# Substitutions in a minibinder against a bacterial RNA-binding S4 domain-containing protein

Target, a bacterial RNA-binding S4 domain-containing protein: MRIDNLLNKLCLFKTRSKAKKACDADLVKINGKIAKSSTKVIENDIIEYTVFGNYFKFRIKEIPQGNITKTESSEFYHLIERDKIEISE

Starting minibinder: QSTKEMAIEFINFVKKLLRQARRAESAERLEKIRRLLEKLKKEFEIFDDDDVSEEMKQMFQKIVKEVEEVIRERLKEAKKKKKKKKNQ

The predicted pose of the binder on its target:
Amino acid sequence: MRIDNLLNKLCLFKTRSKAKKACDADLVKINGKIAKSSTKVIENDIIEYTVFGNYFKFRIKEIPQGNITKTESSEFYHLIERDKIEISE
Amino acid sequence: QSTKEMAIEFINFVKKLLRQARRAESAERLEKIRRLLEKLKKEFEIFDDDDVSEEMKQMFQKIVKEVEEVIRERLKEAKKKKKKKKNQ
Repeated sequence: MRIDNLLNKLCLFKTRSKAKKACDADLVKINGKIAKSSTKVIENDIIEYTVFGNYFKFRIKEIPQGNITKTESSEFYHLIERDKIEISE
Repeated sequence: QSTKEMAIEFINFVKKLLRQARRAESAERLEKIRRLLEKLKKEFEIFDDDDVSEEMKQMFQKIVKEVEEVIRERLKEAKKKKKKKKNQ
């Protein structure tokens, strides 16, 4: 499954187009490498992304095989880390 | 935490960048702030639809212009000083 599709199906991005734009802006990493929106992902891949300066890191537990609800989406990944962007003095 | 709440915090973070740009002690620090600002502008464009009011968009644009202006002026001063030392 493409990363842009996964991010949308997990209800982390409202549209696939926004997920694609985030990849094009270098806001998404797969296993520590900047992702293209077309990059395919598998179970246990580590995903990092940023939304409005909020950093998220998660591991894929299961690739959704169809449409899922927002309530169900949290069962498909494990949140590892959540931080806010900061600047040093 | 809602997207609206994250957008508000994001705008406040850019206000912190304005203060950092005014206090930056080196051209290297100013360039780091400029690169970060460009990333934040791209983030705002991606996520500024349904969850961001027109008032918030205008606030963000105003603050970004202020940060860019401060950086431009201070980099100009820093490059002038570096050029002067190199000629000595």

All structures and changes in binding reported here are computed predictions, not measurements.

## Helices 1 and 2 around the target's F52

Variant E9V is predicted to behave as a severely compromised binder. E9, on binder helix 1, forms a salt bridge with target K84. Valine cannot pair with that charge, which probably explains why no reliable complex is obtained.

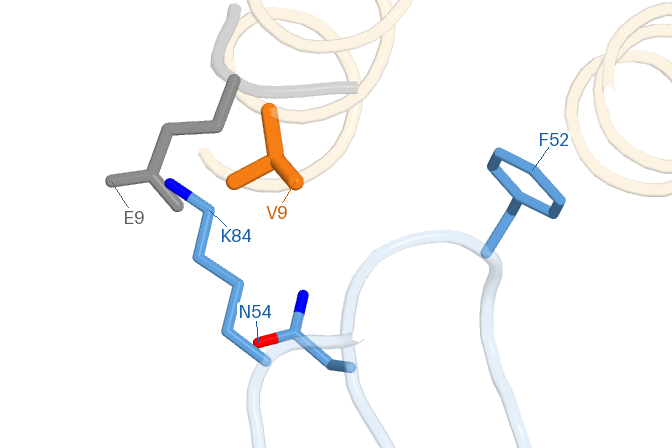
E9V is shown near target F52, N54 and K84, with the old side chain gray, the new one orange and target residues blue. The close-ups each come from a single predicted structure, whose polar contacts are dashed; only those that persist from model to model count as bonds in the text.

If A7E/L17A/R29K were made, binding would probably be compromised. Binder A7 packs against target F52, L17 against target I87, and R29 hydrogen-bonds to the target's S88 backbone. The variant cannot be placed reliably; a charge beside F52 and lost bulk beside I87 are both plausible causes.

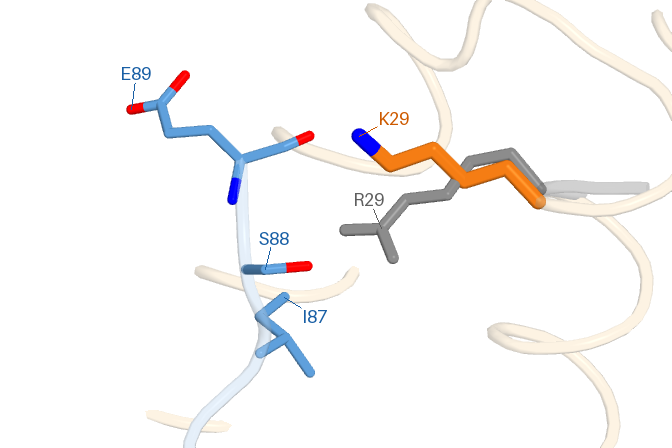
R29K is shown near target I87, S88 and E89, with the variant laid onto the earlier design's pose.

The predicted grip of the T3M variant tightens. On helix 1, threonine packs only against target F52, whereas the longer, nonpolar methionine also reaches V51, probably covering more hydrophobic surface. T3M becomes the running best.

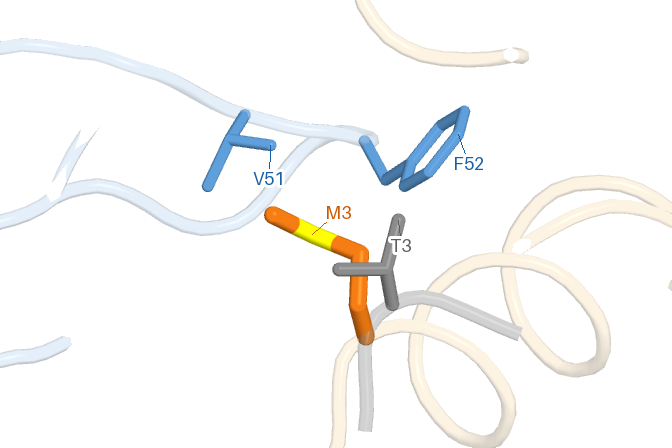
T3M is shown with target V51 and F52.

Following R29Q/E43K/D49E, the modelled complex shows greatly impaired binding and has no dependable arrangement. In the running best, binder R29 grazes target S88 and E89, D49 rests against K18, and E43 packs on L27 while hydrogen-bonding to the F52 and G53 backbone. Lysine cannot accept hydrogen bonds as glutamate does, making E43K a suspect, though it is not isolated.

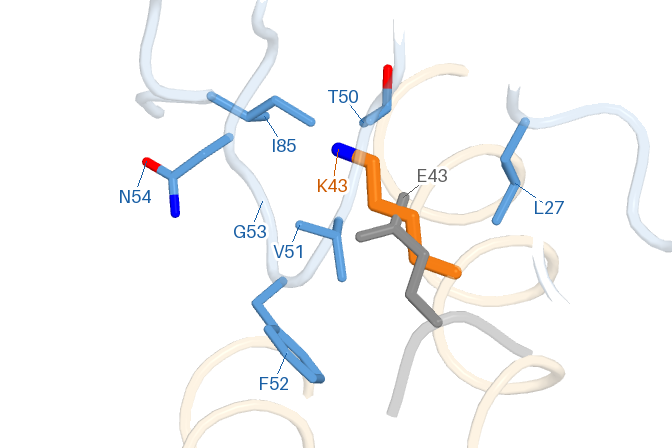
E43K is shown with target L27, V51, F52 and G53 among nearby residues.

A7W is flagged for a large predicted affinity loss. The binder's alanine lies against target F52, and with tryptophan no reliable complex forms in the model. There is probably too little room for an indole ring.

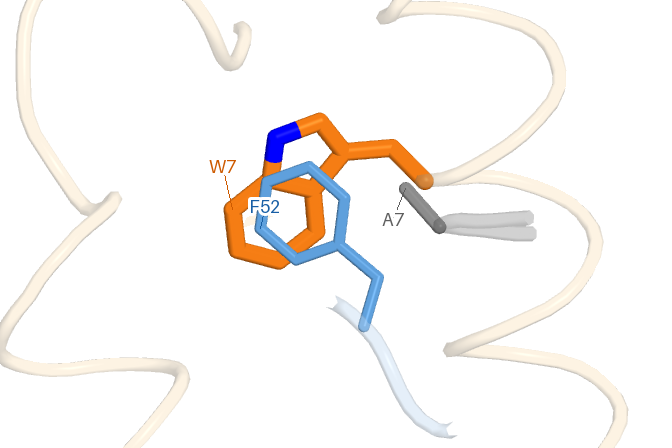
A7W is shown with target F52.

Variant M6E/F44L/D48G is predicted to behave as a much weaker binder, with no trustworthy placement. Binder M6 packs against target V51, F52, N54 and F56, while F44 packs on F52 and D48 skims it. A charge in this largely nonpolar patch is probably costly, although the smaller leucine or helix-weakening glycine may contribute.

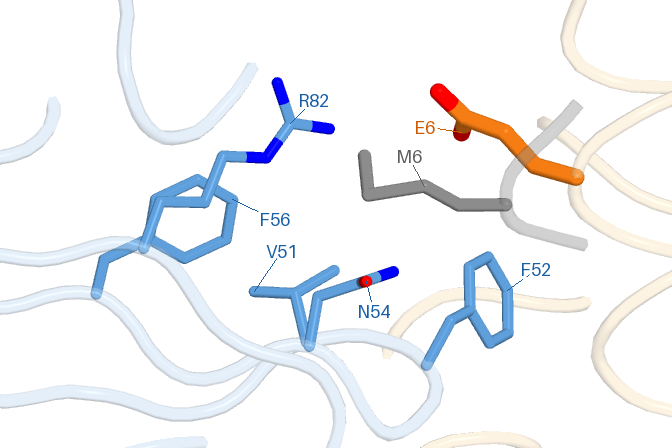
M6E is shown with target V51, F52, N54, F56 and R82.

If A7Y/F10H/R23Q were made, binding would probably be severely compromised. Binder A7 and F10 flank target F52, F10 also covers G53, and R23 only brushes E89. No reliable complex emerges. Tyrosine may crowd the site as tryptophan appears to, and histidine offers a more polar surface than phenylalanine.

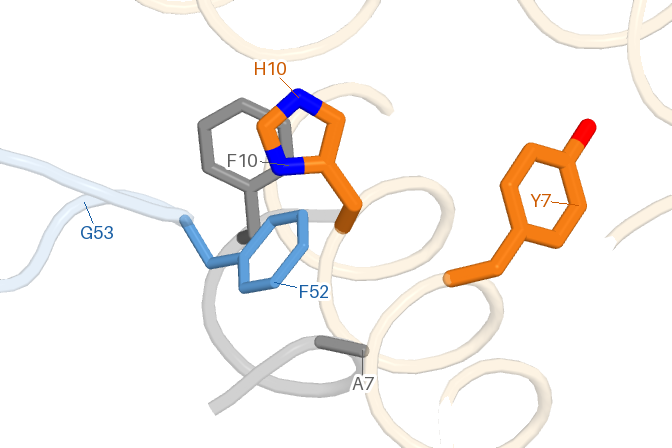
F10H and A7Y are shown with target F52 and G53.

The predicted grip of the D48A variant neither tightens nor loosens. The helix 2 aspartate grazes target F52, and alanine grazes F52 and K18, while binder F47 gains contact with target L27. The carboxylate appears dispensable, and the T3M design remains the running best.

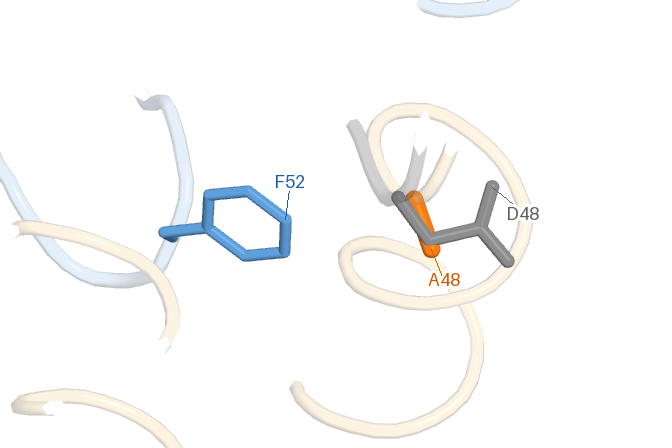
D48A is shown with target F52.

## The target's C-terminal tail

Following E25K/R29F/I46V, the modelled complex shows improved binding. Binder F29 packs along target I87, S88 and E89, where arginine made only glancing contact. In the binder's loop, K25 and S26 gain backbone hydrogen bonds to target E89. Binder K32 engages target I87 and the S88 backbone, although Q20 leaves I87. V46 keeps isoleucine's contacts with target K21 and A22 and adds L27. Better anchoring of the tail may explain the gain, but no substitution is isolated. All three enter the running best.

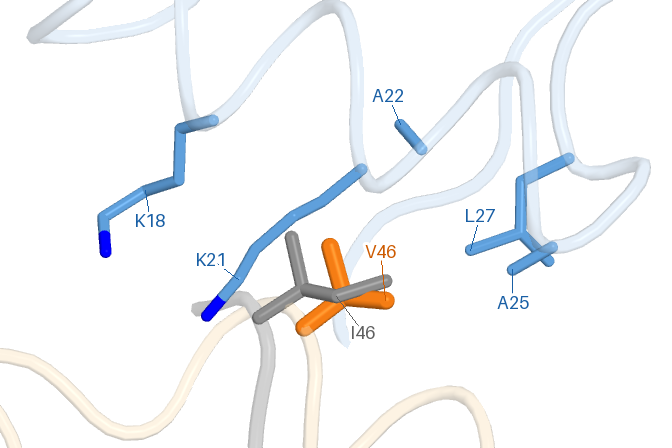
I46V is shown with target K18, K21, A22, A25 and L27.

F13Y/K32E/K42L is flagged for a predicted affinity loss. Binder F13 spans target I85, E86 and I87, whereas tyrosine packs only on I85 and hydrogen-bonds to its backbone. E32 loses the bond to the target's S88 backbone, L42 has less contact with target A25, and L36 leaves target I85. Gains elsewhere, including a salt bridge from binder K16 to target E86, apparently do not compensate.

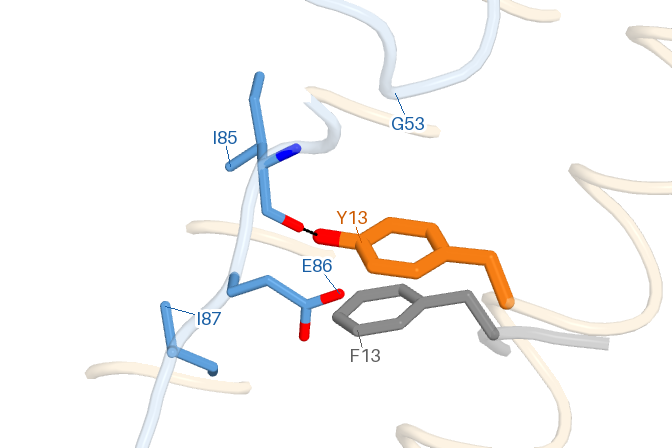
F13Y is shown with target G53, I85, E86 and I87.

Variant F29H/L36F/K42M is predicted to behave as a badly compromised binder. H29 loses phenylalanine's hold on the target's tail, and F36 merely skims I85 to I87, where leucine packed against both isoleucines. M42 retains contact with target A25. Binder Q20 regains target I87, but K32 leaves it and the loop's bonds to E89 disappear, suggesting a poorly seated tail.

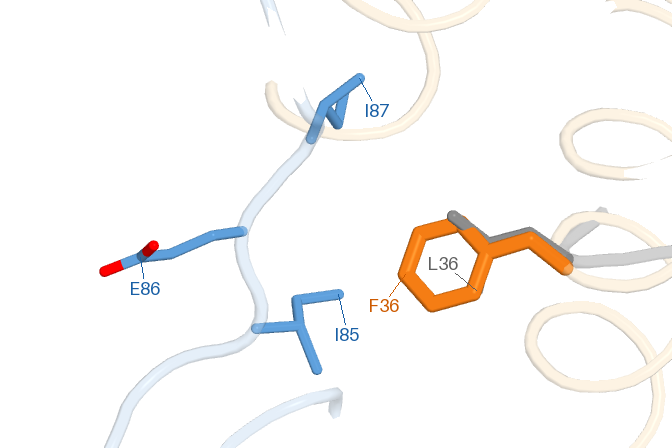
L36F is shown with target I85, E86 and I87.

If E9R/F13L/S26N were made, binding would probably be greatly weakened. Binder R9 puts a like charge beside target K84 and loses the salt bridge, while L13 and N26 make no stable target contact. Hydrogen bonds from binder Q1, K25 and K32 to target R82, E89 and S88, respectively, also vanish. Charge repulsion and lost aromatic packing could both contribute.

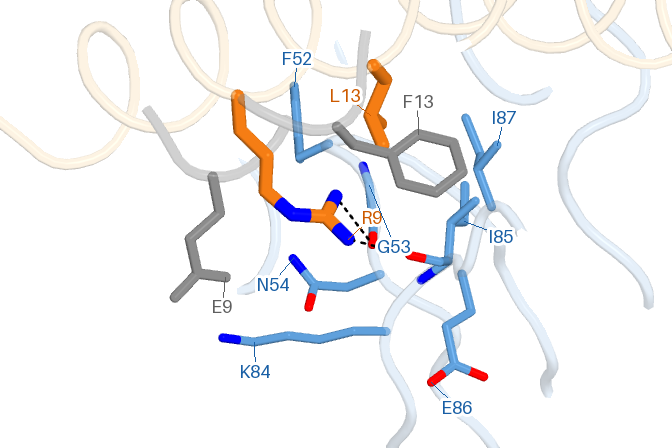
F13L and E9R are shown with target K84, I85, E86 and I87 among nearby residues.

## The target's K14, K18 and F52

The predicted grip of the D51Y variant is essentially unchanged. On helix 2, a salt bridge with target K14 gives way to packing against K14 and F52. Binder E45 and V46 gain backbone hydrogen bonds to target K21 and K18, while V46 leaves L27. These exchanges seem to balance, and the substitution is not adopted here.

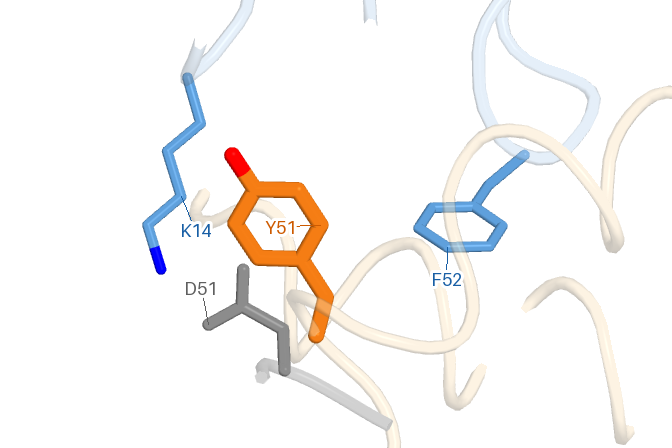
D51Y is shown with target K14 and F52.

Following A7V/E9D/F44Y, the modelled complex shows impaired binding. Binder V7 still packs on target F52 and D9 still pairs with K84. However, Y44 only grazes F52, M6 loses it, and S26 loses its bond to target E89. Added bulk at position 7 or the hydroxyl at 44 may disturb the fit around F52.

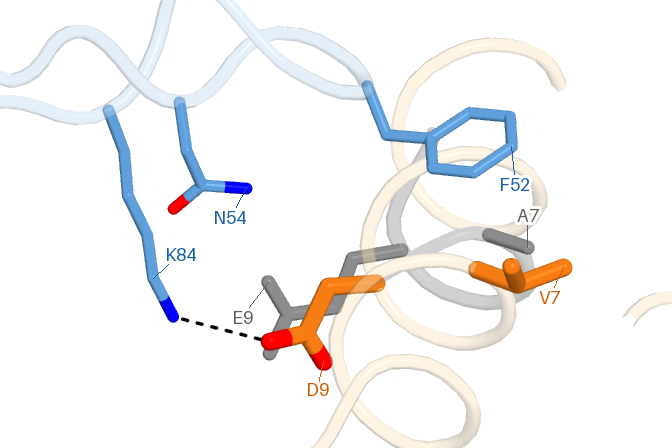
E9D and A7V are shown with target F52, N54 and K84.

E43A/D48Y/D49E is flagged for a large predicted affinity loss, and no reliable complex is obtained. Alanine cannot reproduce binder E43's hydrogen bonds to the target's F52 and G53 backbone. D48 has no stable contact to lose, but D49 pairs with target K18. Both variants that remove polar acceptors at position 43 also carry D49E, so their effects cannot be separated.

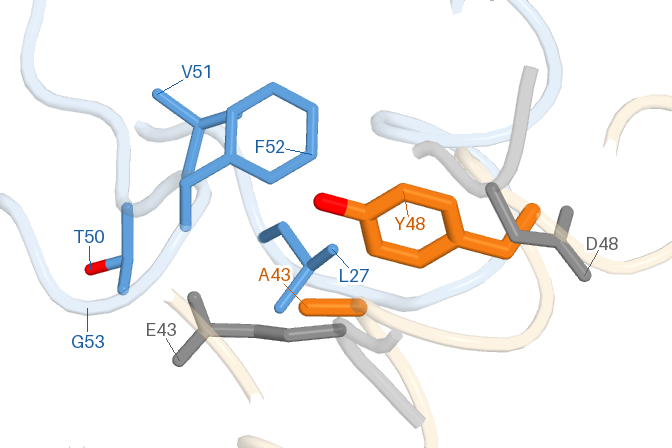
E43A and D48Y are shown with target L27, T50, V51, F52 and G53.

Variant E43Q/D48A/D51Y is predicted to behave as an improved binder. Binder Q43 preserves the packing on target L27 and the backbone bonds to F52 and G53. A48 grazes F52, and Y51 packs against it instead of pairing with K14. Binder D50 gains target K14 and V46 gains a backbone bond to K18, while the F44–F52, V46–L27 and D49–K18 contacts lapse. D48A and D51Y were each neutral alone, pointing to E43Q or the combination. An uncharged amide may suit this nonpolar setting, though the contacts do not settle the cause. All three join the running best.

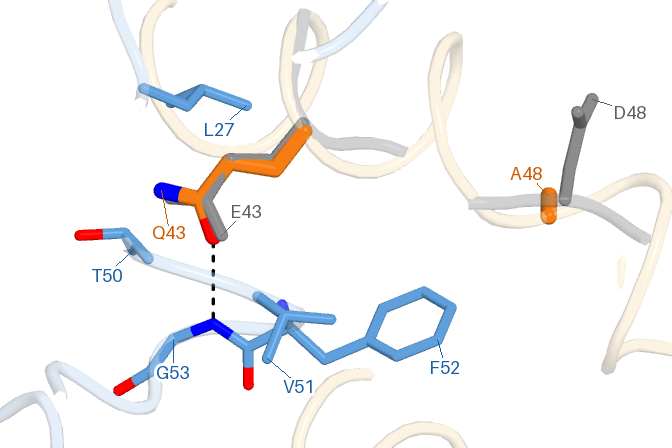
E43Q and D48A are shown with target L27, T50, V51, F52 and G53.

## Helix 1 beside the target's I87

If Q20E/E45A/K86Q were made, binding would probably be unaffected. None of these binder positions holds a stable target contact beforehand, and afterward only E20 brushes target I87. Binder K16 gains target I87 while D50 loses K14, with little apparent net effect.

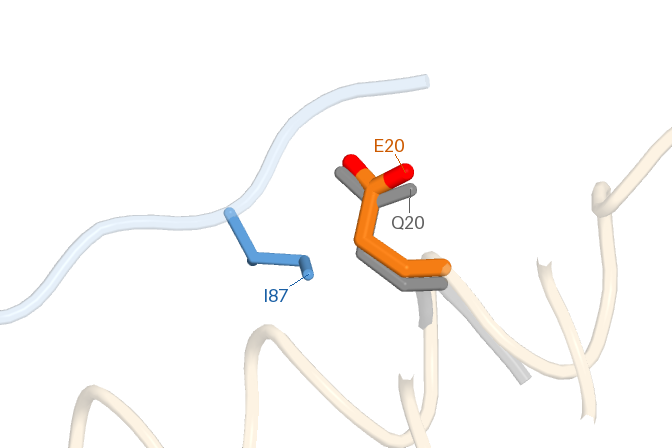
Q20E, from the triple variant, is shown with target I87.

The predicted grip of the Q20E variant is likewise about the same. The glutamate again skims target I87, and binder S26 gains a hydrogen bond to target E89. Position 20 appears peripheral, and the running best stands.

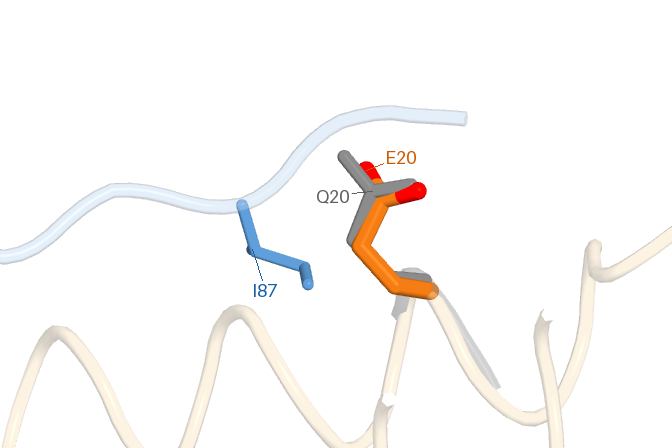
Q20E is shown with target I87.

## What the target wants from a binder

The best design overall carries T3M/E25K/R29F/E43Q/I46V/D48A/D51Y. It is predicted to bind far better than the starting design, and its interface is modelled with confidence.

Final minibinder: QSMKEMAIEFINFVKKLLRQARRAKSAEFLEKIRRLLEKLKKQFEVFADDYVSEEMKQMFQKIVKEVEEVIRERLKEAKKKKKKKKNQ

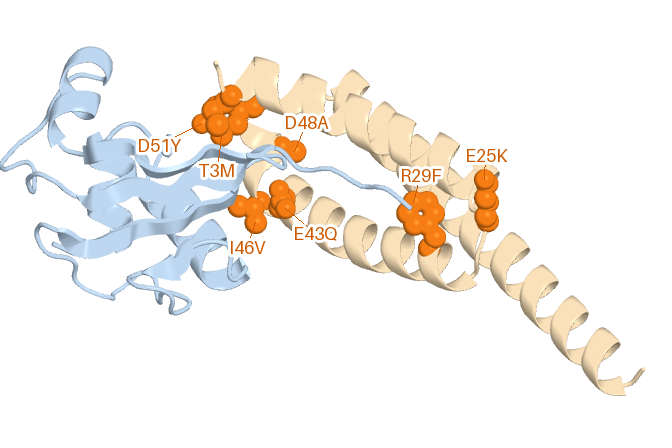
The final complex is shown with the target pale blue, the binder pale orange and the side chains that differ from the start as orange spheres.

The predictions favor a nonpolar enclosure of target F52, built from binder M3, M6, F10 and F47, with a small alanine at position 7. Beside it, they favor glutamine or glutamate at binder position 43 to hydrogen-bond to the target's F52 and G53 backbone, and an acidic residue at position 9 opposite target K84. Along the target's I85 to E89 tail, they favor binder F13, L17, F29 and L36 for packing, supported by K32 and the loop backbone at positions 25 and 26. Binder positions 20 and 48 appear tolerant, and 51 accepts aspartate or tyrosine.

The clearest changes to avoid, each predicted to be costly alone, are a bulky ring at binder position 7 and a nonpolar replacement for E9. Evidence from combined substitutions also argues against charges at positions 6 and 7, replacing the phenylalanines at 10, 13 and 29, enlarging L36, and losing the hydrogen-bonding side chain at 43.